Binder design against the ribonuclease P protein component from Spirochaetaceae

Target sequence: MRKNLTKAEILRSKPEISIVFSSKVVYRTQGLHLRIVENDLGWSRVLFTTPRMFRGAVARNRARRHVREVYRLIKGQLRGHYDMAFVLYPGLYEFSDRFLQVETLLRRAEAIPQS

Starting nanobody, numbered sequentially along the chain: EVQLVESGGGLVQPGGSLRLSCAASGSTFSIASSAWYRQAPGKGRELVAGIDTLGYTNYADSVKGRFTISRDNAKNTLYLQMNSLRPEDTAVYYCAFRLVRLDTNKPKRYWGQGTLVTVSS

Folding the sequences together gives this model.
Amino acid sequence: MRKNLTKAEILRSKPEISIVFSSKVVYRTQGLHLRIVENDLGWSRVLFTTPRMFRGAVARNRARRHVREVYRLIKGQLRGHYDMAFVLYPGLYEFSDRFLQVETLLRRAEAIPQS
Amino acid sequence: EVQLVESGGGLVQPGGSLRLSCAASGSTFSIASSAWYRQAPGKGRELVAGIDTLGYTNYADSVKGRFTISRDNAKNTLYLQMNSLRPEDTAVYYCAFRLVRLDTNKPKRYWGQGTLVTVSS
Repeated sequence: MRKNLTKAEILRSKPEISIVFSSKVVYRTQGLHLRIVENDLGWSRVLFTTPRMFRGAVARNRARRHVREVYRLIKGQLRGHYDMAFVLYPGLYEFSDRFLQVETLLRRAEAIPQS
Repeated sequence: EVQLVESGGGLVQPGGSLRLSCAASGSTFSIASSAWYRQAPGKGRELVAGIDTLGYTNYADSVKGRFTISRDNAKNTLYLQMNSLRPEDTAVYYCAFRLVRLDTNKPKRYWGQGTLVTVSS
């Protein structure tokens, strides 16, 4: 099953990232924030980042790995084509916690179906 | 101020080719992405092709293999090469740029005024 994140699906250039972080609407839950905008490309792109206060390279890498994998599982449900930035906050979160965080925010943004 | 100037539309027979151009000029900016849209009479505006800052592209299914989006970063110019044109490609074509103004770091989407492409015998 091809759910891998391709290089084209990674949001990485400064002007593209700036557009996403200029969004006035931020979706927040404990442990995760999301900024999301529609794009003009016909495919979705994503960035996973940690704030400066998130200490520990191992902990940051684990959080990024979990949220990236959750996104890979959910991206097939996206209703549109978006540029997205997930800001990952520290905490004792397992994979299932990160799944709920991502799912909740994408539902609030109406980017995936409600059920 | 940023201005988009489109050119290259016109009347062409089925099977023919046209190349559209869209040049961006004005204030200092960084281009984040560019796209061509089209709007046929009585229909909504639809995405034809998009290109990001890294050169990754996507095409509407109806134009894959016939149309090619490209850009010249030195000239801030977007192109759409349209080959094997069909009557259903008849539309007003619009370029769109998403950019960030360097003086304010504010993003803005700019549209061209449109150029008509008519594919008819």

Every structure and binding outcome here is computed, and none has been measured.

Trial 1. Do the nanobody mutations Ile31→Phe, Ala32→Leu and Val100→Trp weaken or strengthen predicted binding? In the parent (the best design so far), Ile31 and Ala32 of CDR1 and Val100 of CDR3 meet a target helix: Ile31 grazes Pro15, Ala32 contacts Pro15, Glu16 and Ile19, and Val100 contacts Pro15 and Ile19. Prediction: they weaken it greatly. No reliable binding pose emerges, perhaps because the larger side chains together crowd the helix.

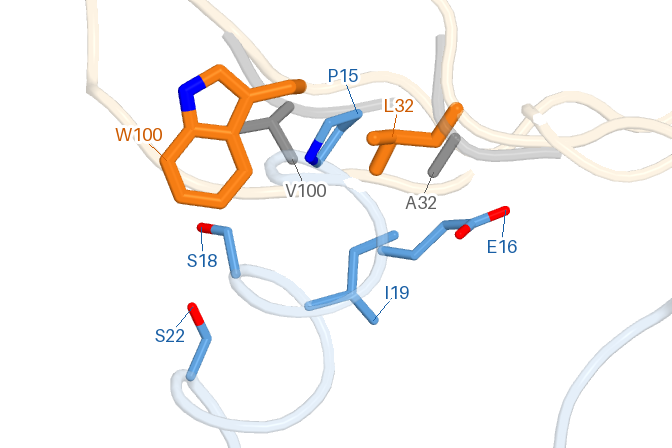
Val100→Trp and Ala32→Leu on the parent's pose near target Pro15, Glu16 and Ile19, with old side chains gray, new ones orange and target residues blue. Only one of the repeated predictions is pictured each time, with dashes for its possible hydrogen bonds; the description keeps to bonds found in a majority of the models.

Trial 2. Is modelled binding tighter, looser or the same with Tyr56→Ile and Arg98→Tyr? Tyr56 in CDR2 rests against the target's Lys7, Ala8 and Trp43. Arg98 in CDR3 salt-bridges target Asp40 and hydrogen-bonds to the Glu38 backbone. Prediction: much looser. The complex cannot be modelled convincingly. Losing arginine's positive charge is a plausible cause, though Ile56 may contribute.

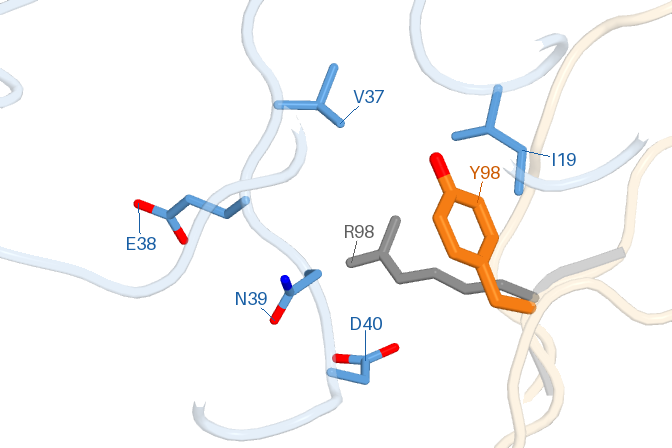
Arg98→Tyr on the parent's pose, near target Glu38 and Asp40.

Trial 3. In which direction do Gly50→Arg and Arg109→Leu push computed binding? Gly50 in CDR2 only brushes the target's Asp40, Leu41 and Trp43, while Arg109 in CDR3 forms a salt bridge with Asp40. Prediction: sharply downward. The nanobody's placement becomes uncertain. Leucine cannot pair with a charge, and arginine may not fit where glycine sat.

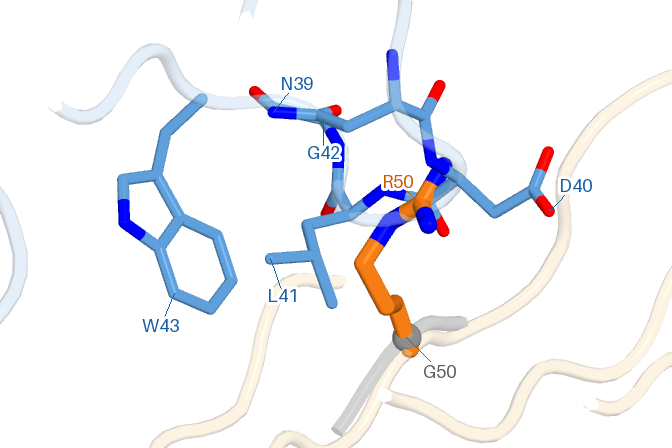
Gly50→Arg on the parent's pose, beside target Asp40, Leu41 and Trp43.

Trial 4. After Thr53→Tyr and Leu54→Ile in CDR2, is the nanobody predicted to bind more or less avidly? Thr53 hydrogen-bonds to the target's Ser13 and Glu16, and Leu54 leans on its Arg12. Prediction: more avidly, it seems, and this variant becomes the parent. Tyr53 lies against Ser13, Pro15 and Glu16, keeping a backbone hydrogen bond to Glu16. Ile54 makes no consistent contact, and Ala32 loses target Ile19. The ring's broader packing may explain the gain, though neither mutation is tested alone.

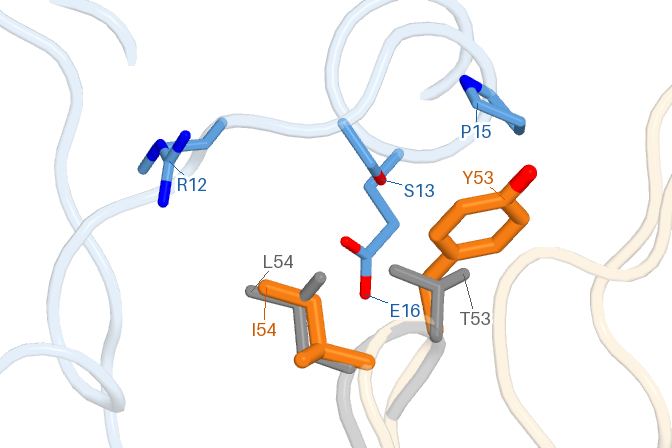
Thr53→Tyr and Leu54→Ile with target Arg12, Ser13, Pro15 and Glu16.

Trial 5. Which is predicted to bind more tightly, the parent or a variant with Tyr53→Asn and Pro107→Leu? Tyr53 covers the target's Ser13, Pro15 and Glu16, and Pro107 in CDR3 sits against its Ile19 and Ser22. Prediction: the parent, by far. The variant finds no dependable pose. Asparagine gives up the ring's surface and leucine may reshape CDR3, but the effects cannot be separated.

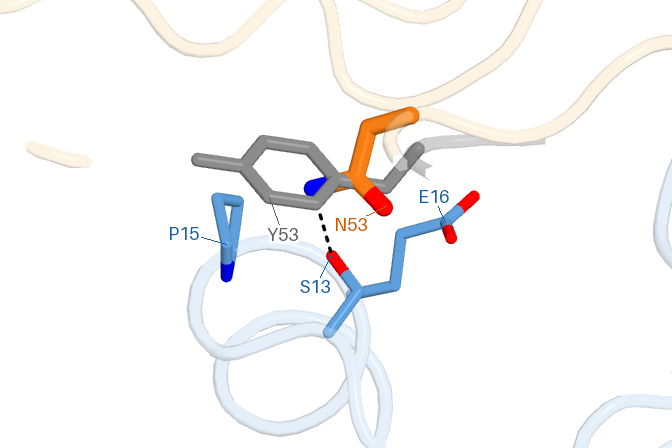
Tyr53→Asn with target Ser13, Pro15 and Glu16.

Trial 6. Do Gly50→Ile, Arg98→Asn and Arg109→Leu weaken or strengthen modelled binding? Gly50 skims the target's Asp40 and Leu41. Both arginines pair with Asp40, and Arg98 also reaches Glu38 and Asn39. Prediction: they weaken it severely. No trustworthy complex forms, probably because acidic Asp40 loses its positive partners, although bulk at position 50 could also matter.

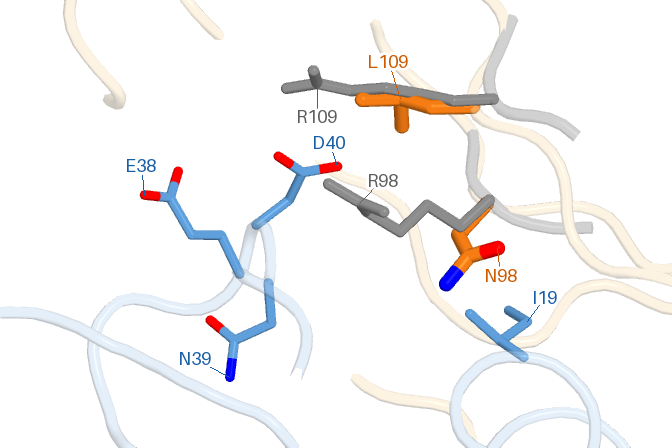
Arg98→Asn and Arg109→Leu on the parent's pose, near target Glu38, Asn39 and Asp40.

Trial 7. What is the computed verdict on Arg109→Ser alone: tighter, looser or the same? The arginine's contact is its salt bridge to target Asp40. Prediction: far looser. The binding mode is no longer well defined. Short, neutral serine fails here, as did the variants carrying leucine, suggesting that this position needs arginine's charge and reach.

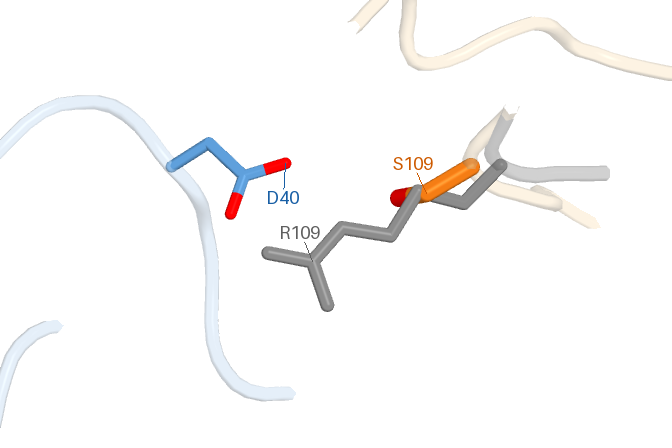
Arg109→Ser on the parent's pose, with target Asp40.

Trial 8. Which way does Ala32→Glu push predicted binding? The alanine nestles against the target's Pro15 and Glu16. Prediction: steeply downward. No credible pose remains. Glutamate would bring both bulk and a negative charge next to Glu16. Together with the leucine variant in trial 1, this hints that space here is limited.

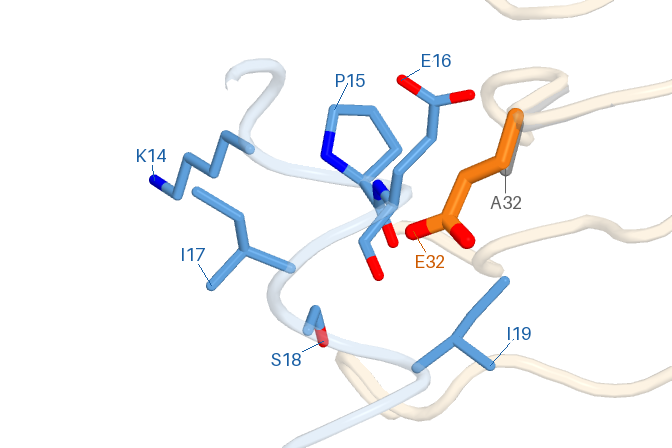
Ala32→Glu on the parent's pose, beside target Pro15, Glu16 and Ile19.

Trial 9. After Pro107→Trp, is the target expected to be bound more or less avidly? The proline touches Ile19 and Ser22 on the target helix. Prediction: more avidly, so Trp107 is carried forward. It lies against Ile19 and hydrogen-bonds to Ser22, while the nanobody's Ile54 now reaches target Arg12. The indole probably suits this spot by offering a broad nonpolar face along with a hydrogen-bond donor.

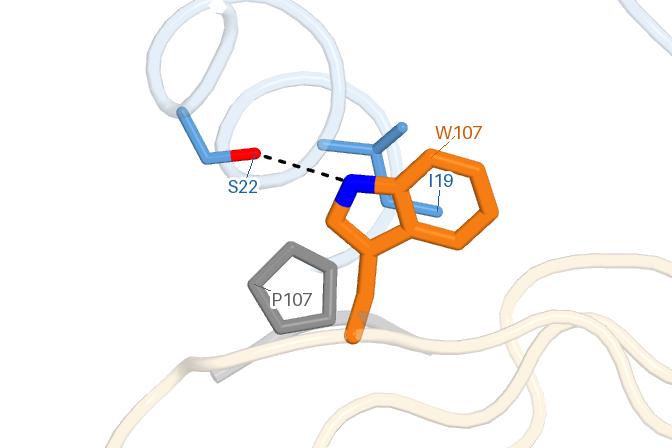
Pro107→Trp with target Ile19 and Ser22.

Trial 10. Which is predicted to hold the target more tightly, the parent or a variant with Ser30→Phe and Arg98→Lys? Ser30 in CDR1 lightly touches target Pro15. Arg98 contacts the target's Ile19 and Asn39, besides bonding to Asp40 and the Glu38 backbone. Prediction: the parent, by a wide margin. The variant cannot be placed reliably. Lysine keeps the charge but lacks arginine's flat, branched hydrogen-bonding tip. That may matter, or Phe30 may simply be too large.

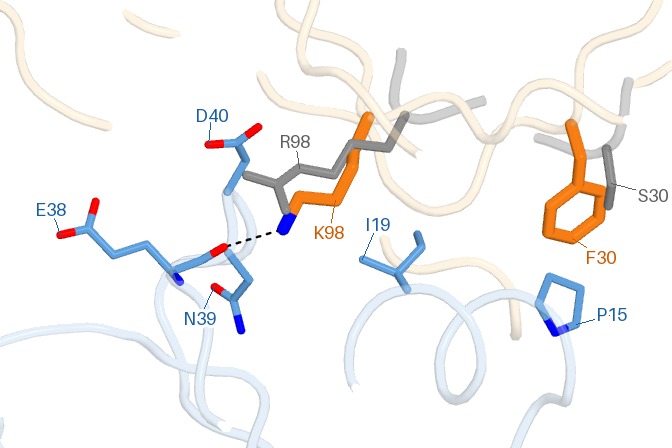
Arg98→Lys and Ser30→Phe with target Pro15, Ile19, Glu38 and Asp40.

Trial 11. Do Ser30→Gly, Tyr53→Ser and Ile54→Asp weaken or strengthen computed binding? On the target, Ser30 grazes Pro15, Tyr53 spans Ser13, Pro15 and Glu16, and Ile54 meets Arg12. Prediction: they weaken it greatly. Gly30 has no lasting contact, Ser53 hydrogen-bonds to Ser13 and Glu16, and Asp54 salt-bridges Arg12. The nanobody's Ser33 also settles against target Leu41. These gains apparently cannot offset the lost ring packing or a more flexible CDR1.

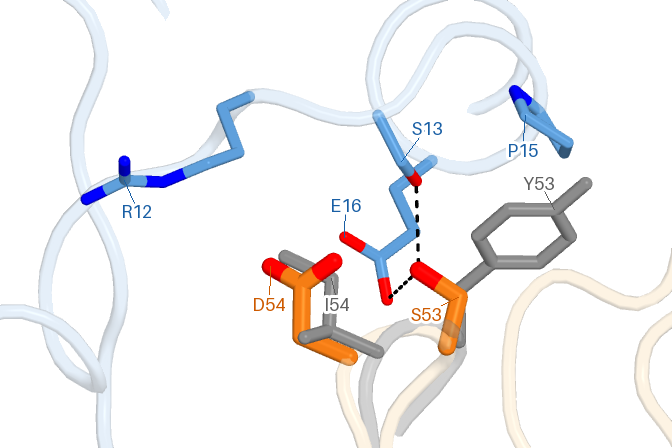
Tyr53→Ser and Ile54→Asp with target Arg12, Ser13, Pro15 and Glu16.

Trial 12. Is binding expected to be tighter, looser or the same with Thr57→Leu? This CDR2 threonine has only a glancing contact with target Trp43. Prediction: much looser. The modelled complex becomes unreliable, which so slight a contact does not explain.

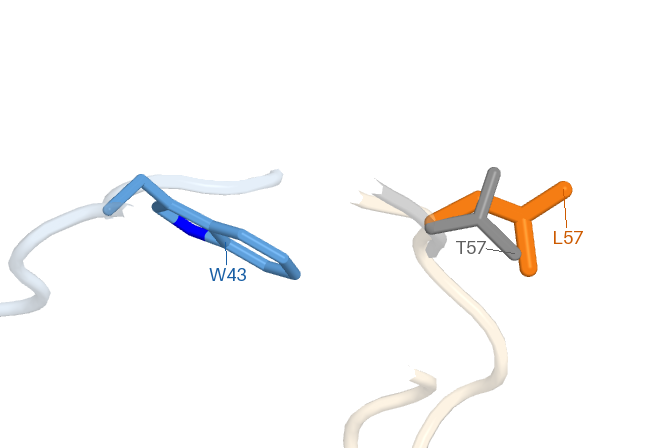
Thr57→Leu on the parent's pose, with target Trp43.

Trial 13. In which direction do Ser33→Thr, Ile54→Asp and Tyr56→Asn push modelled binding? Ser33 in CDR1 brushes the target's Glu16 and Leu41, Ile54 touches its Arg12, and Tyr56 rests on its Lys7, Ala8 and Trp43. Prediction: upward, making this the new parent. Thr33 fits against Glu16 and Leu41, and Asn56 keeps Ala8 and Trp43. Asp54 salt-bridges Arg12, despite lying near the like-charged Glu16. Snugger packing and charge pairing may both help, but no mutation is isolated, and Asp54 also appeared in trial 11's unsuccessful variant.

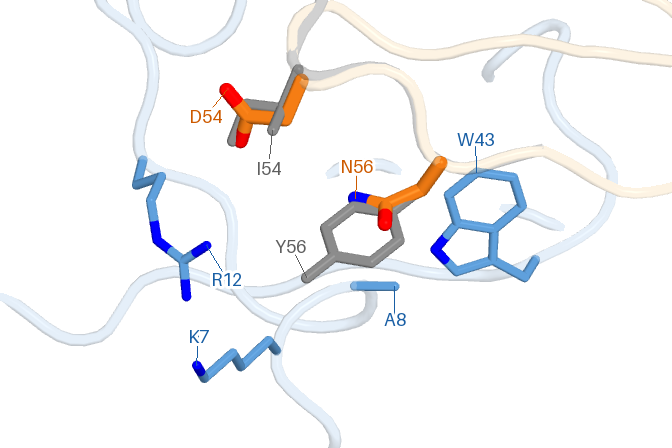
Tyr56→Asn and Ile54→Asp with target Lys7, Ala8, Arg12 and Trp43.

Trial 14. After Asp52→Val and Tyr53→Phe, is the nanobody predicted to bind more or less avidly? Asp52 in CDR2 salt-bridges the target's Arg45 and touches Leu41 and Trp43, close to acidic Glu16. Tyr53 lies across target Ser13, Pro15 and Glu16. Prediction: far less avidly, it seems. The pose shifts, leaving Val52 with only Trp43 and Phe53 on Arg12 and Ser13. Framework Tyr37 gains hydrogen bonds to the backbone of target Asp40 and Leu41, but Ala32 and Thr33 leave the helix. The lost salt bridge is a likely cause, though the missing tyrosine hydroxyl may contribute.

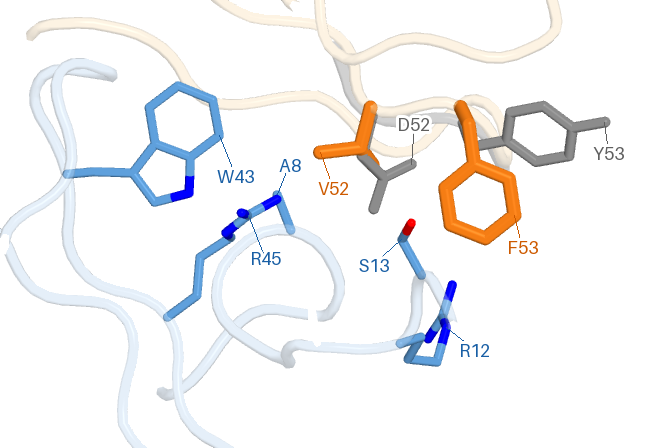
Asp52→Val and Tyr53→Phe with target Arg12, Ser13, Trp43 and Arg45, the old binder laid onto the new pose.

Trial 15. Which is expected to bind more tightly, the parent or its Thr33→Ile variant? The threonine sits against the target's Glu16 and Leu41. Prediction: the parent, by a large margin. Ile33 keeps Leu41 but trades Glu16 for Asp40, while Trp107 regains a hydrogen bond to target Ser22. Between these acidic residues, a small hydroxyl-bearing side chain like serine or threonine probably fits better than a larger, nonpolar one.

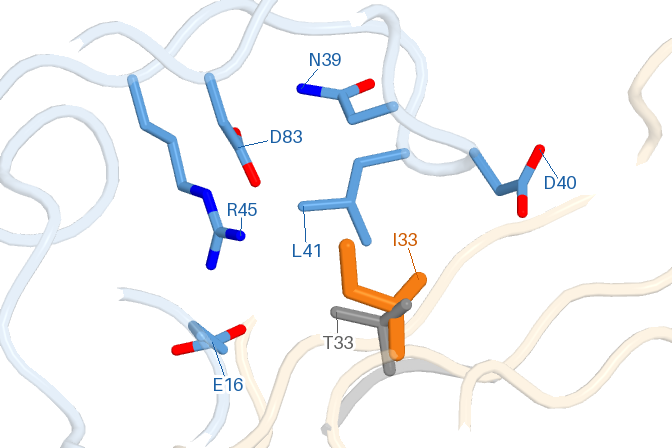
Thr33→Ile with target Glu16, Asp40 and Leu41.

Trial 16. Do Asn58→Ile and Trp107→Pro weaken or strengthen predicted binding? Asn58 in CDR2 hydrogen-bonds to the backbone of target Leu41 and Gly42 and touches Trp43. Trp107 lies on target Ile19. Prediction: they weaken it drastically, leaving no convincing pose. Proline undoes an earlier gain but was compatible with a defined complex before, so suspicion also falls on isoleucine, whose side chain cannot hydrogen-bond.

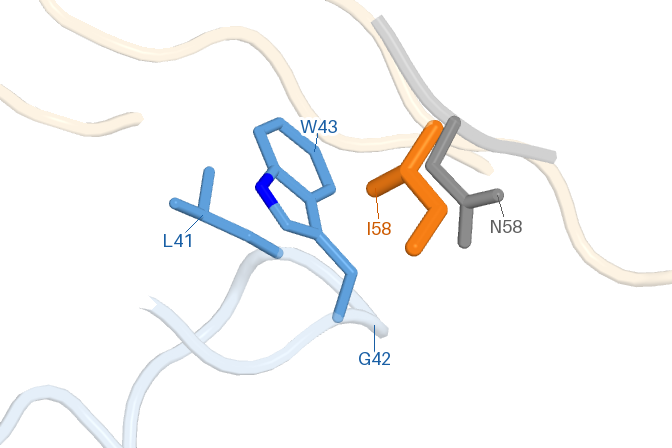
Asn58→Ile on the parent's pose, with target Leu41, Gly42 and Trp43.

The best design comes from trial 13 and carries Ser33→Thr, Thr53→Tyr, Leu54→Asp, Tyr56→Asn and Pro107→Trp. It is predicted to bind far better than the starting nanobody, with a confidently modelled interface.

Final sequence: EVQLVESGGGLVQPGGSLRLSCAASGSTFSIATSAWYRQAPGKGRELVAGIDYDGNTNYADSVKGRFTISRDNAKNTLYLQMNSLRPEDTAVYYCAFRLVRLDTNKWKRYWGQGTLVTVSS

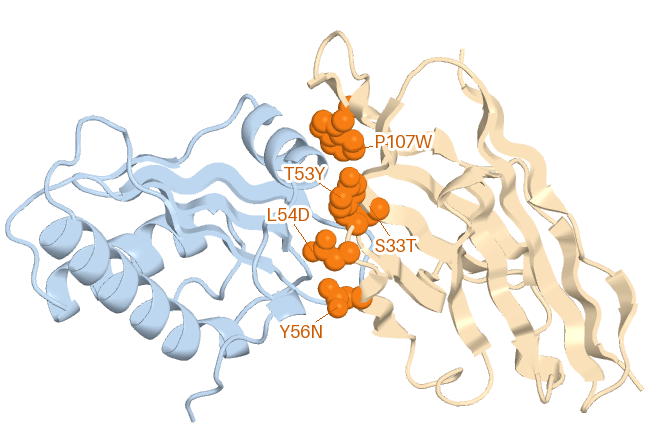
The final complex, with the target pale blue, the binder pale orange and side chains that differ from the start as orange spheres.

The predictions favor a binder that grips both the target's Asp40–Trp43 loop and its Pro15–Ser22 helix. At the loop, they favor arginines at binder positions 98 and 109 to pair with Asp40, Tyr37 to hydrogen-bond to it, and Asn58 to engage the backbone. Along the helix, they favor aromatic Tyr53 and Trp107, with compact Ala32, Thr33 and Val100. Asp52 and Asp54 complement the target's Arg45 and Arg12. Among these choices, only positions 32, 33, 107 and 109 have support from single mutations.

The predictions argue against removing the arginines or Asp52, shrinking Tyr53, or placing glutamate at 32, isoleucine at 33 or leucine at 57. Bulk at 30, 31, 50 and 100 also looks risky, although it was tried only alongside other mutations.